# Changing a nanobody's interface with a Halobacillus DUF3221 protein

A methionine sits in a loop near the end of our target, a DUF3221 domain-containing protein from Halobacillus. Its flexible, oily side chain shares the binding site with a glycine-rich loop and several acidic residues.

Target sequence: MKRALFFFLMILIFTACHPGQGEGGLLSKKQVLTIKPDADYIEMKDGAVYTHGVDWIEEKDYTKGERVGIVEEGMANHLPVGAELYTTKEPSGVLIAEYSGDTKRYLVAMGE

Starting nanobody: EVQLVESGGGLVQAGGSLRLSCVASGITSISPYMAWYRQPPGNERDWVATILYELTNYADSVKGRFTVSRDNAKNTLYLQMNSLEPEDTATYYCWDRQRKIWGQGTLVTVSS

The two are predicted to dock like this:
Amino acid sequence: MKRALFFFLMILIFTACHPGQGEGGLLSKKQVLTIKPDADYIEMKDGAVYTHGVDWIEEKDYTKGERVGIVEEGMANHLPVGAELYTTKEPSGVLIAEYSGDTKRYLVAMGE
Amino acid sequence: EVQLVESGGGLVQAGGSLRLSCVASGITSISPYMAWYRQPPGNERDWVATILYELTNYADSVKGRFTVSRDNAKNTLYLQMNSLEPEDTATYYCWDRQRKIWGQGTLVTVSS
């Protein structure tokens, strides 16, 4: 019984560690942090993870769209609780976070 | 009612190519988040490829051989499959992640 439980846990751990292949092609928080342990992230309620610091989205012009959420406890590691999350009006995988008059851009993590 | 209909499956010899189509009806456009999955005979459904706007990701087993694309004017998602192998034999499904709907599937059989 203890060996069967240990074996079951080992299988689950190995499945969760597949790099570049999250659920439906999106990276999990664990995969993101495995790739970059200090990643600045948001984990949305639907399981999608977004990361800050992607150069090419910083160079684009985006218009703030609809508010899709507010950062809650445990959703992000750098953004404060209460930061507002917006889509872009342009079609993109980007969220715009707003807090204290500042903004940050986050891109959905899809792997490589 | 929204429906996804896959087509383009069939019998092909190893090394050959096929292009699958997934046409959406009952809506004006396919969702930004679309994916392809496949179910080999007697096995579970496996992720193949994802497209989110201009971003794409692929399962390791198909990377370099398969290309996912969309034609928004035709409300159609495509999967171009090149260098097919017998292990690619499966029923292929398109998946609309945002609407959480599956197509009915199209069978691809790759003979040696």

Both chains are numbered sequentially, without an antibody scheme. Initially, the binder's CDR2 loop gathers around that methionine, Met110, while binder Arg97 in CDR3 pairs with target Asp46.

All structures and binding changes here are computed predictions, not measurements. Each round changes binder residues in the baseline, the best design so far.

## Round 1: Gly53, Phe57, Phe97

Q: With glycine in place of Tyr53 and phenylalanine in place of both Asn57 and Arg97, should the nanobody keep, gain or lose binding?

A: It is likely to lose a great deal. Tyr53 rests against target Pro91 and Ser92, Asn57 hydrogen-bonds to the target backbone at Gly25 and Met110, and Arg97 forms its salt bridge. Phenylalanine cannot supply those polar links, though no reliable pose emerges to confirm a cause.

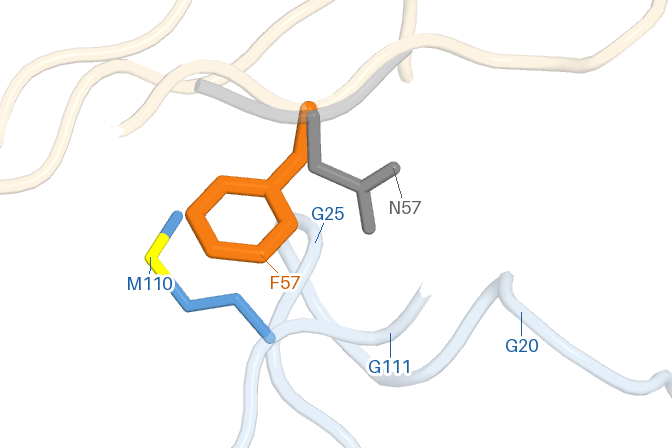
Phenylalanine (orange) in place of Asn57 (gray), overlaid on the baseline pose near target Gly25 and Met110 (blue). Dashes in these pictures mark polar contacts in a single prediction; the text follows the consensus of the predictions, so the two can differ.

## Round 2: Glu52, Phe53

Q: Any binding penalty from glutamate in place of Leu52 and phenylalanine in place of Tyr53?

A: Yes, a large predicted one. Leu52 lies against target Val108 and Met110, an oily patch that probably suits a charge poorly. The variant's own placement is uncertain.

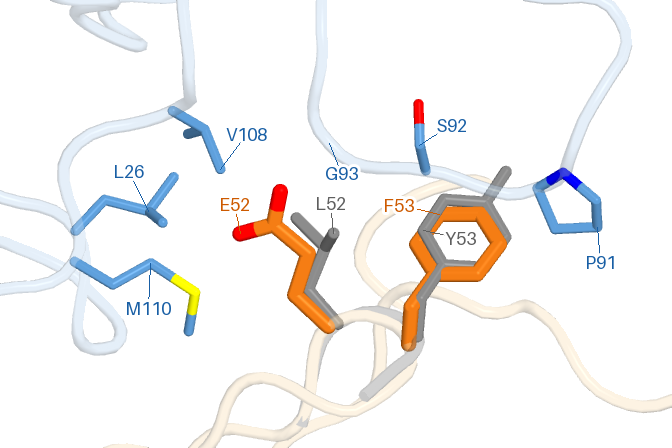
Glutamate in place of Leu52 and phenylalanine in place of Tyr53, overlaid near target Pro91 and Val108.

## Round 3: Thr52, Phe55, Trp59

Q: Do threonine in place of Leu52, phenylalanine in place of Leu55 and tryptophan in place of Ala59 leave affinity intact?

A: No, predicted affinity drops. Both leucines touch target Met110, while Ala59 has no steady partner. Disturbed packing is plausible, but the new contacts are unresolved.

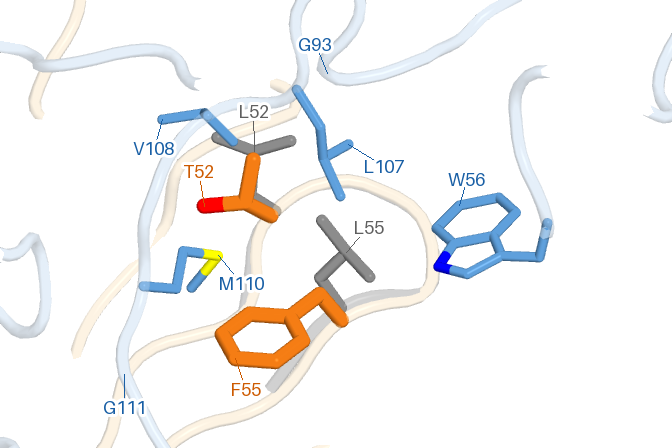
Threonine in place of Leu52 and phenylalanine in place of Leu55, overlaid near target Trp56 and Met110.

## Round 4: Gly54, Ala55, Val59

Q: Is binding preserved, improved or reduced with glycine in place of Glu54, alanine in place of Leu55 and valine in place of Ala59?

A: Greatly improved in the model, making this the baseline. Glu54 only grazes the target, whereas Gly54 forms a backbone-to-backbone hydrogen bond with target Ser92. Ala55 keeps target Met110 but gives up Trp56, and Val59 finds no steady contact.

The pose also shifts: binder Tyr53 moves to target Thr87, Asn57 bonds to the backbone of target Gly111, and Lys63 pairs with target Glu112. Smaller side chains may let CDR2 settle closer.

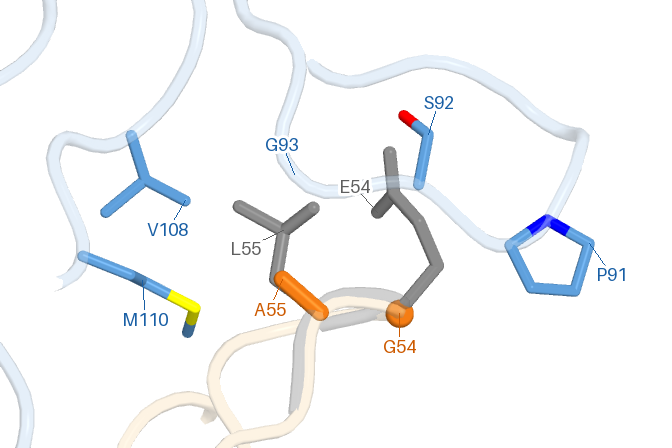
Glycine in place of Glu54 and alanine in place of Leu55, near target Ser92 and Met110.

## Round 5: Phe33, Thr54

Q: What should happen to binding with phenylalanine in place of Tyr33 and threonine in place of Gly54?

A: It is likely to fall sharply. Tyr33, in CDR1, touches target Leu26 and Asp46, and phenylalanine lacks its hydroxyl. Branched threonine may crowd target Ser92, but there is no dependable pose to check.

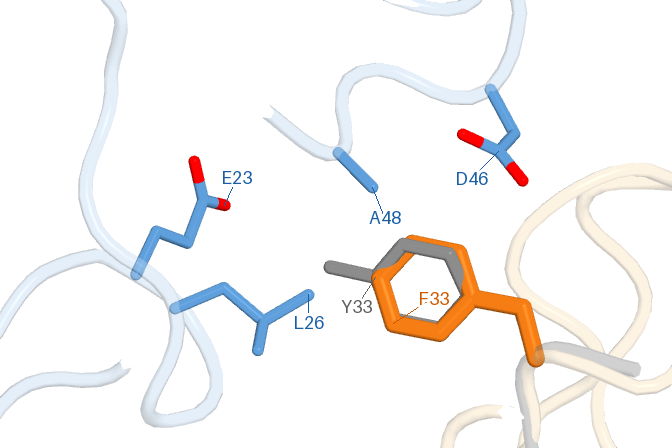
Phenylalanine in place of Tyr33, overlaid near target Leu26 and Asp46.

## Round 6: Asp28, Asn54, Pro56

Q: Is there a cost to aspartate in place of Thr28, asparagine in place of Gly54 and proline in place of Thr56?

A: Yes, a heavy computed one. Neither threonine has much target contact. With the new arrangement uncertain, one guess is that Asn54 or rigid Pro56 distorts the loop that meets target Ser92.

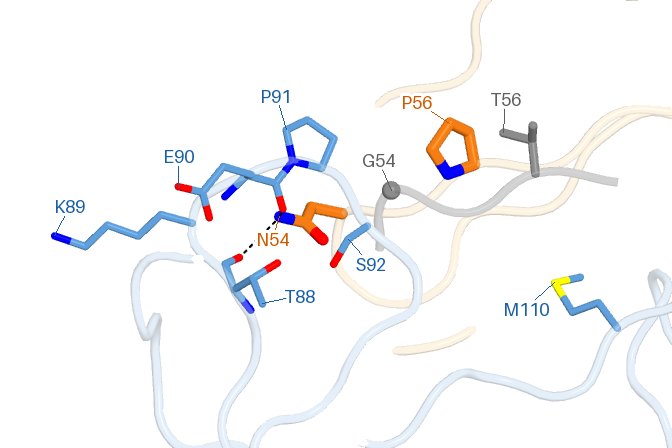
Asparagine in place of Gly54 and proline in place of Thr56, near target Ser92 and Met110.

## Round 7: Asn53, Pro54

Q: Is affinity intact with asparagine in place of Tyr53 and proline in place of Gly54?

A: No, modelled affinity plunges. The ring against target Thr87 disappears, and proline, which restricts the backbone and has no amide hydrogen, may disrupt the bond to target Ser92. No trustworthy structure results.

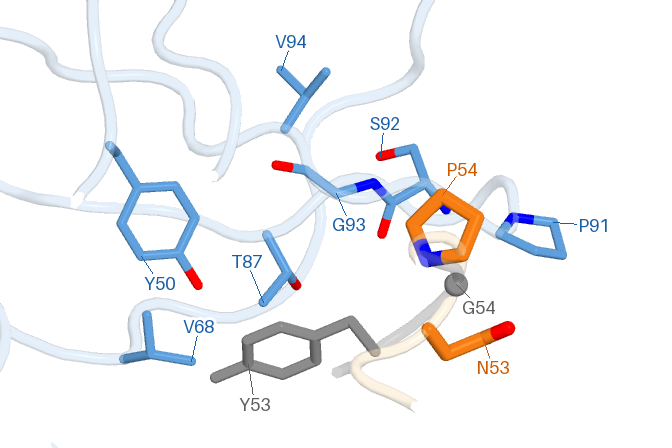
Asparagine in place of Tyr53 and proline in place of Gly54, overlaid near target Thr87 and Ser92.

## Round 8: Glu50, Leu54, His97

Q: How does binding fare with glutamate in place of Thr50, leucine in place of Gly54 and histidine in place of Arg97?

A: It is predicted to be greatly reduced. The original residues hydrogen-bond to the target backbone at Gly24, Ser92 and Asp46, respectively. Any of these links could suffer, and the variant cannot be placed reliably.

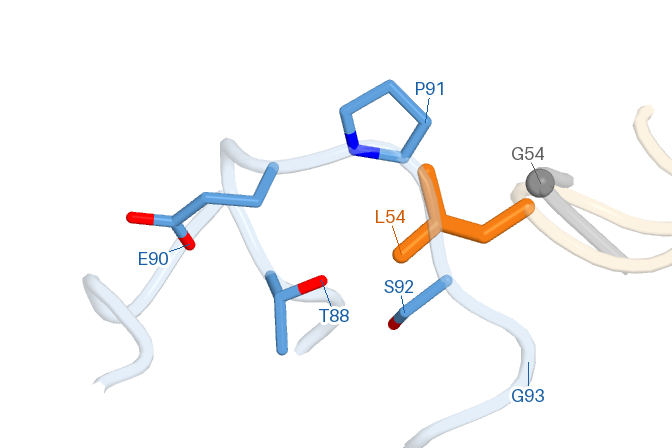
Leucine in place of Gly54, overlaid near target Pro91 and Ser92.

## Round 9: Asn33, Leu50, Ile52

Q: Should we expect binding to hold, rise or fall with asparagine in place of Tyr33, leucine in place of Thr50 and isoleucine in place of Leu52?

A: It is likely to rise substantially, and this becomes the baseline. Asn33 hydrogen-bonds to target Asp46, where tyrosine only packs. Leu50 trades the bond to target Gly24 for contact with Leu26, and Ile52 stays on target Val108. Ala55's packing and Lys63's salt bridge fade. A compact polar partner may suit the aspartate, but the credit belongs to the set.

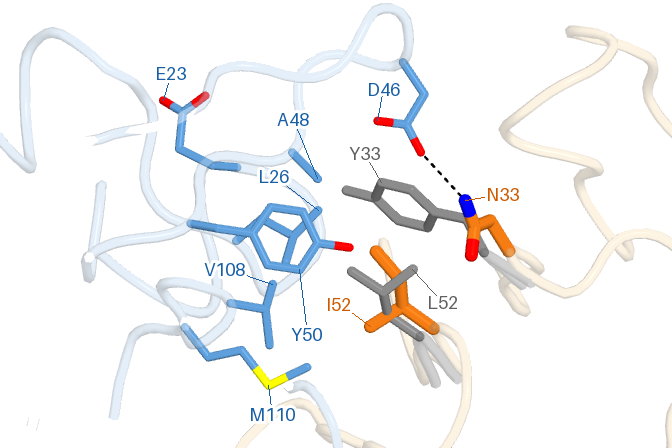
Asparagine in place of Tyr33 and isoleucine in place of Leu52, near target Asp46 and Val108.

## Round 10: Thr50, Leu52, Leu55

Q: Any penalty from threonine in place of Leu50 and leucine in place of both Ile52 and Ala55?

A: Yes, a penalty is predicted. Thr50 regains target Gly24, Leu52 keeps target Val108, and Leu55 presses against target Pro91 and Met110. However, Gly54 and Asn57 lose their bonds to target Ser92 and Gly25. Extra bulk at 55 may prop the loop away.

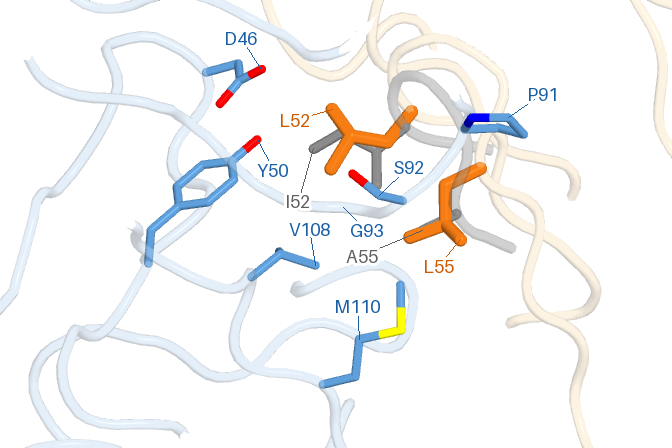
Leucine in place of both Ile52 and Ala55, near target Pro91, Val108 and Met110.

## Round 11: His53, Phe57

Q: Do histidine in place of Tyr53 and phenylalanine in place of Asn57 leave affinity unchanged?

A: No, computed affinity drops steeply. His53 retains tyrosine's contacts with target Val68 and Thr87. Phe57 lies against target Val108 and Met110 but cannot bond to Gly25, and Gly54's bond also goes. New contacts, including binder Tyr37 with target Gly24, apparently cannot compensate.

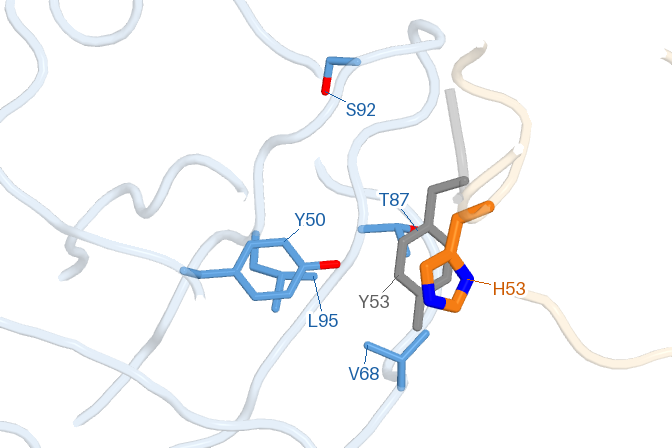
Histidine in place of Tyr53, near target Val68 and Thr87.

## Round 12: Gly53, Asp57, Phe97

Q: Is binding preserved, improved or reduced with glycine in place of Tyr53, aspartate in place of Asn57 and phenylalanine in place of Arg97?

A: Severely reduced, the model predicts. The binder gives up a packing ring, a hydrogen-bond donor and the charge facing target Asp46. Without a credible pose, their contributions remain unclear.

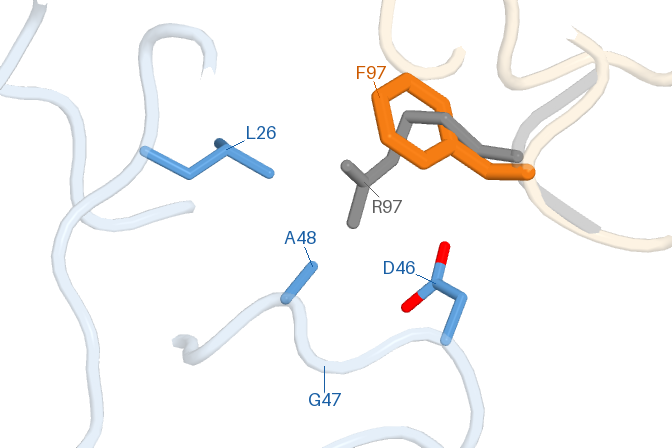
Phenylalanine in place of Arg97, overlaid near target Leu26 and Asp46.

## Round 13: Glu57, Lys97

Q: Should glutamate in place of Asn57 and lysine in place of Arg97 maintain, strengthen or weaken binding?

A: They are expected to weaken it greatly. Glu57 keeps target Met110 but loses the bond to Gly25, and Lys97 switches its salt bridge from target Asp46 to Glu23. Ala55 gains a backbone bond to target Ser92, seemingly too little to offset the lost hydrogen bonds.

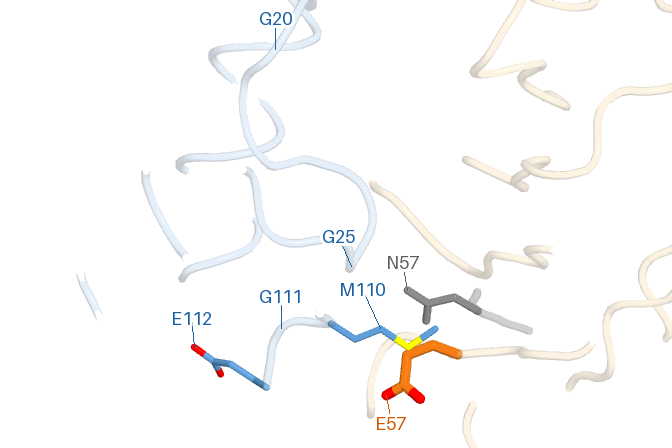
Glutamate in place of Asn57, near target Gly25 and Met110.

## Round 14: Phe52, Ala54, His57

Q: Any cost from phenylalanine in place of Ile52, alanine in place of Gly54 and histidine in place of Asn57?

A: Yes, a large one is predicted. Each change adds bulk where CDR2 meets the target, at Val108, Ser92 and Gly25, respectively. Crowding is plausible, although the geometry is unresolved.

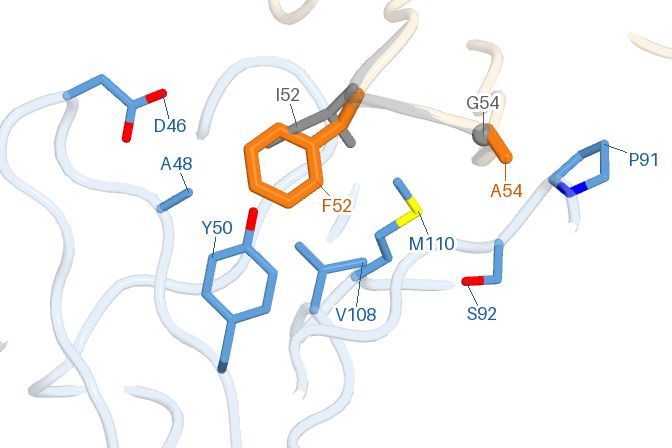
Phenylalanine in place of Ile52 and alanine in place of Gly54, overlaid near target Ser92 and Val108.

## Round 15: Thr50, Gly53, Ala59

Q: Does affinity hold with threonine in place of Leu50, glycine in place of Tyr53 and alanine in place of Val59?

A: No, predicted affinity declines. Thr50 bonds to target Gly24, Ala59 loses a glancing contact with target Gln21, and Ile52 and Ala55 pick up target Met110. Glycine, however, cannot replace tyrosine's packing against target Val68 and Thr87.

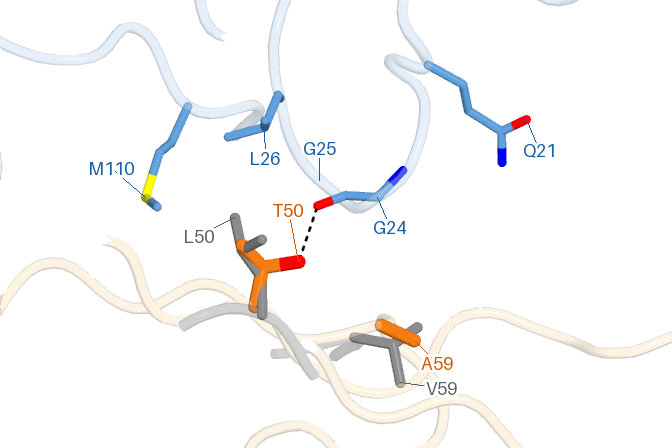
Threonine in place of Leu50 and alanine in place of Val59, near target Gln21 and Gly24.

## Round 16: Thr50, Ala59

Q: Is binding preserved, improved or reduced with threonine in place of Leu50 and alanine in place of Val59?

A: Improved in the model, and both changes are kept. Thr50 bonds to the backbone of target Gly24 while still touching Leu26, and Ala59 has no steady partner. Ala55 regains target Met110, and Arg97 bonds to the backbone of target Glu23. Only position 53 separates this variant from round 15, isolating tyrosine's advantage over glycine.

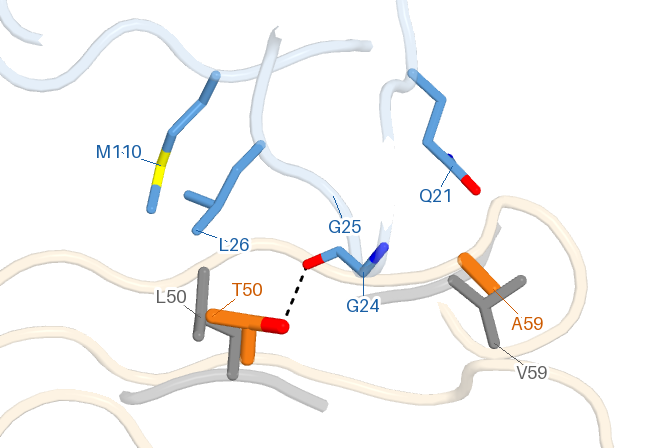
Threonine in place of Leu50 and alanine in place of Val59, near target Gly24 and Leu26.

## The resulting design

Round 16 gives the best design, with a confidently modelled interface and far better predicted binding than the start. Its net changes are Asn33, Ile52, Gly54 and Ala55.

Final nanobody: EVQLVESGGGLVQAGGSLRLSCVASGITSISPNMAWYRQPPGNERDWVATIIYGATNYADSVKGRFTVSRDNAKNTLYLQMNSLEPEDTATYYCWDRQRKIWGQGTLVTVSS

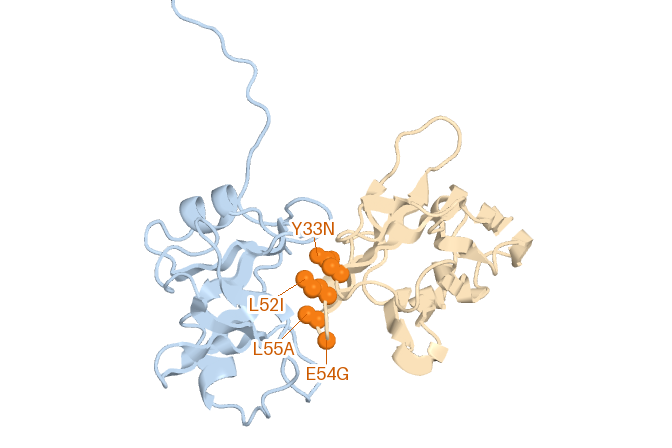
The final complex, with the target pale blue, the binder pale orange and side chains that differ from the start as orange spheres.

## What this target wants

The predictions favor a compact CDR2, with Gly54 bonding to the backbone of target Ser92 and small Ala55 against target Met110. Beside them, they favor an aliphatic residue at 52 on target Val108, and tyrosine at 53 across target Val68, Thr87 and Leu95.

Hydrogen bonds complete the modelled interface. Binder Trp47, Thr50, Asn57 and Arg97 engage the target backbone from Glu23 to Gly25, while Asn33 meets target Asp46.

The predictions discourage adding a side chain at 54, enlarging 55, stripping the ring from 53, putting a charge at 52, or replacing Asn57 or Arg97. Most of that evidence comes from combined changes, so it supports the overall pattern more firmly than any single rule.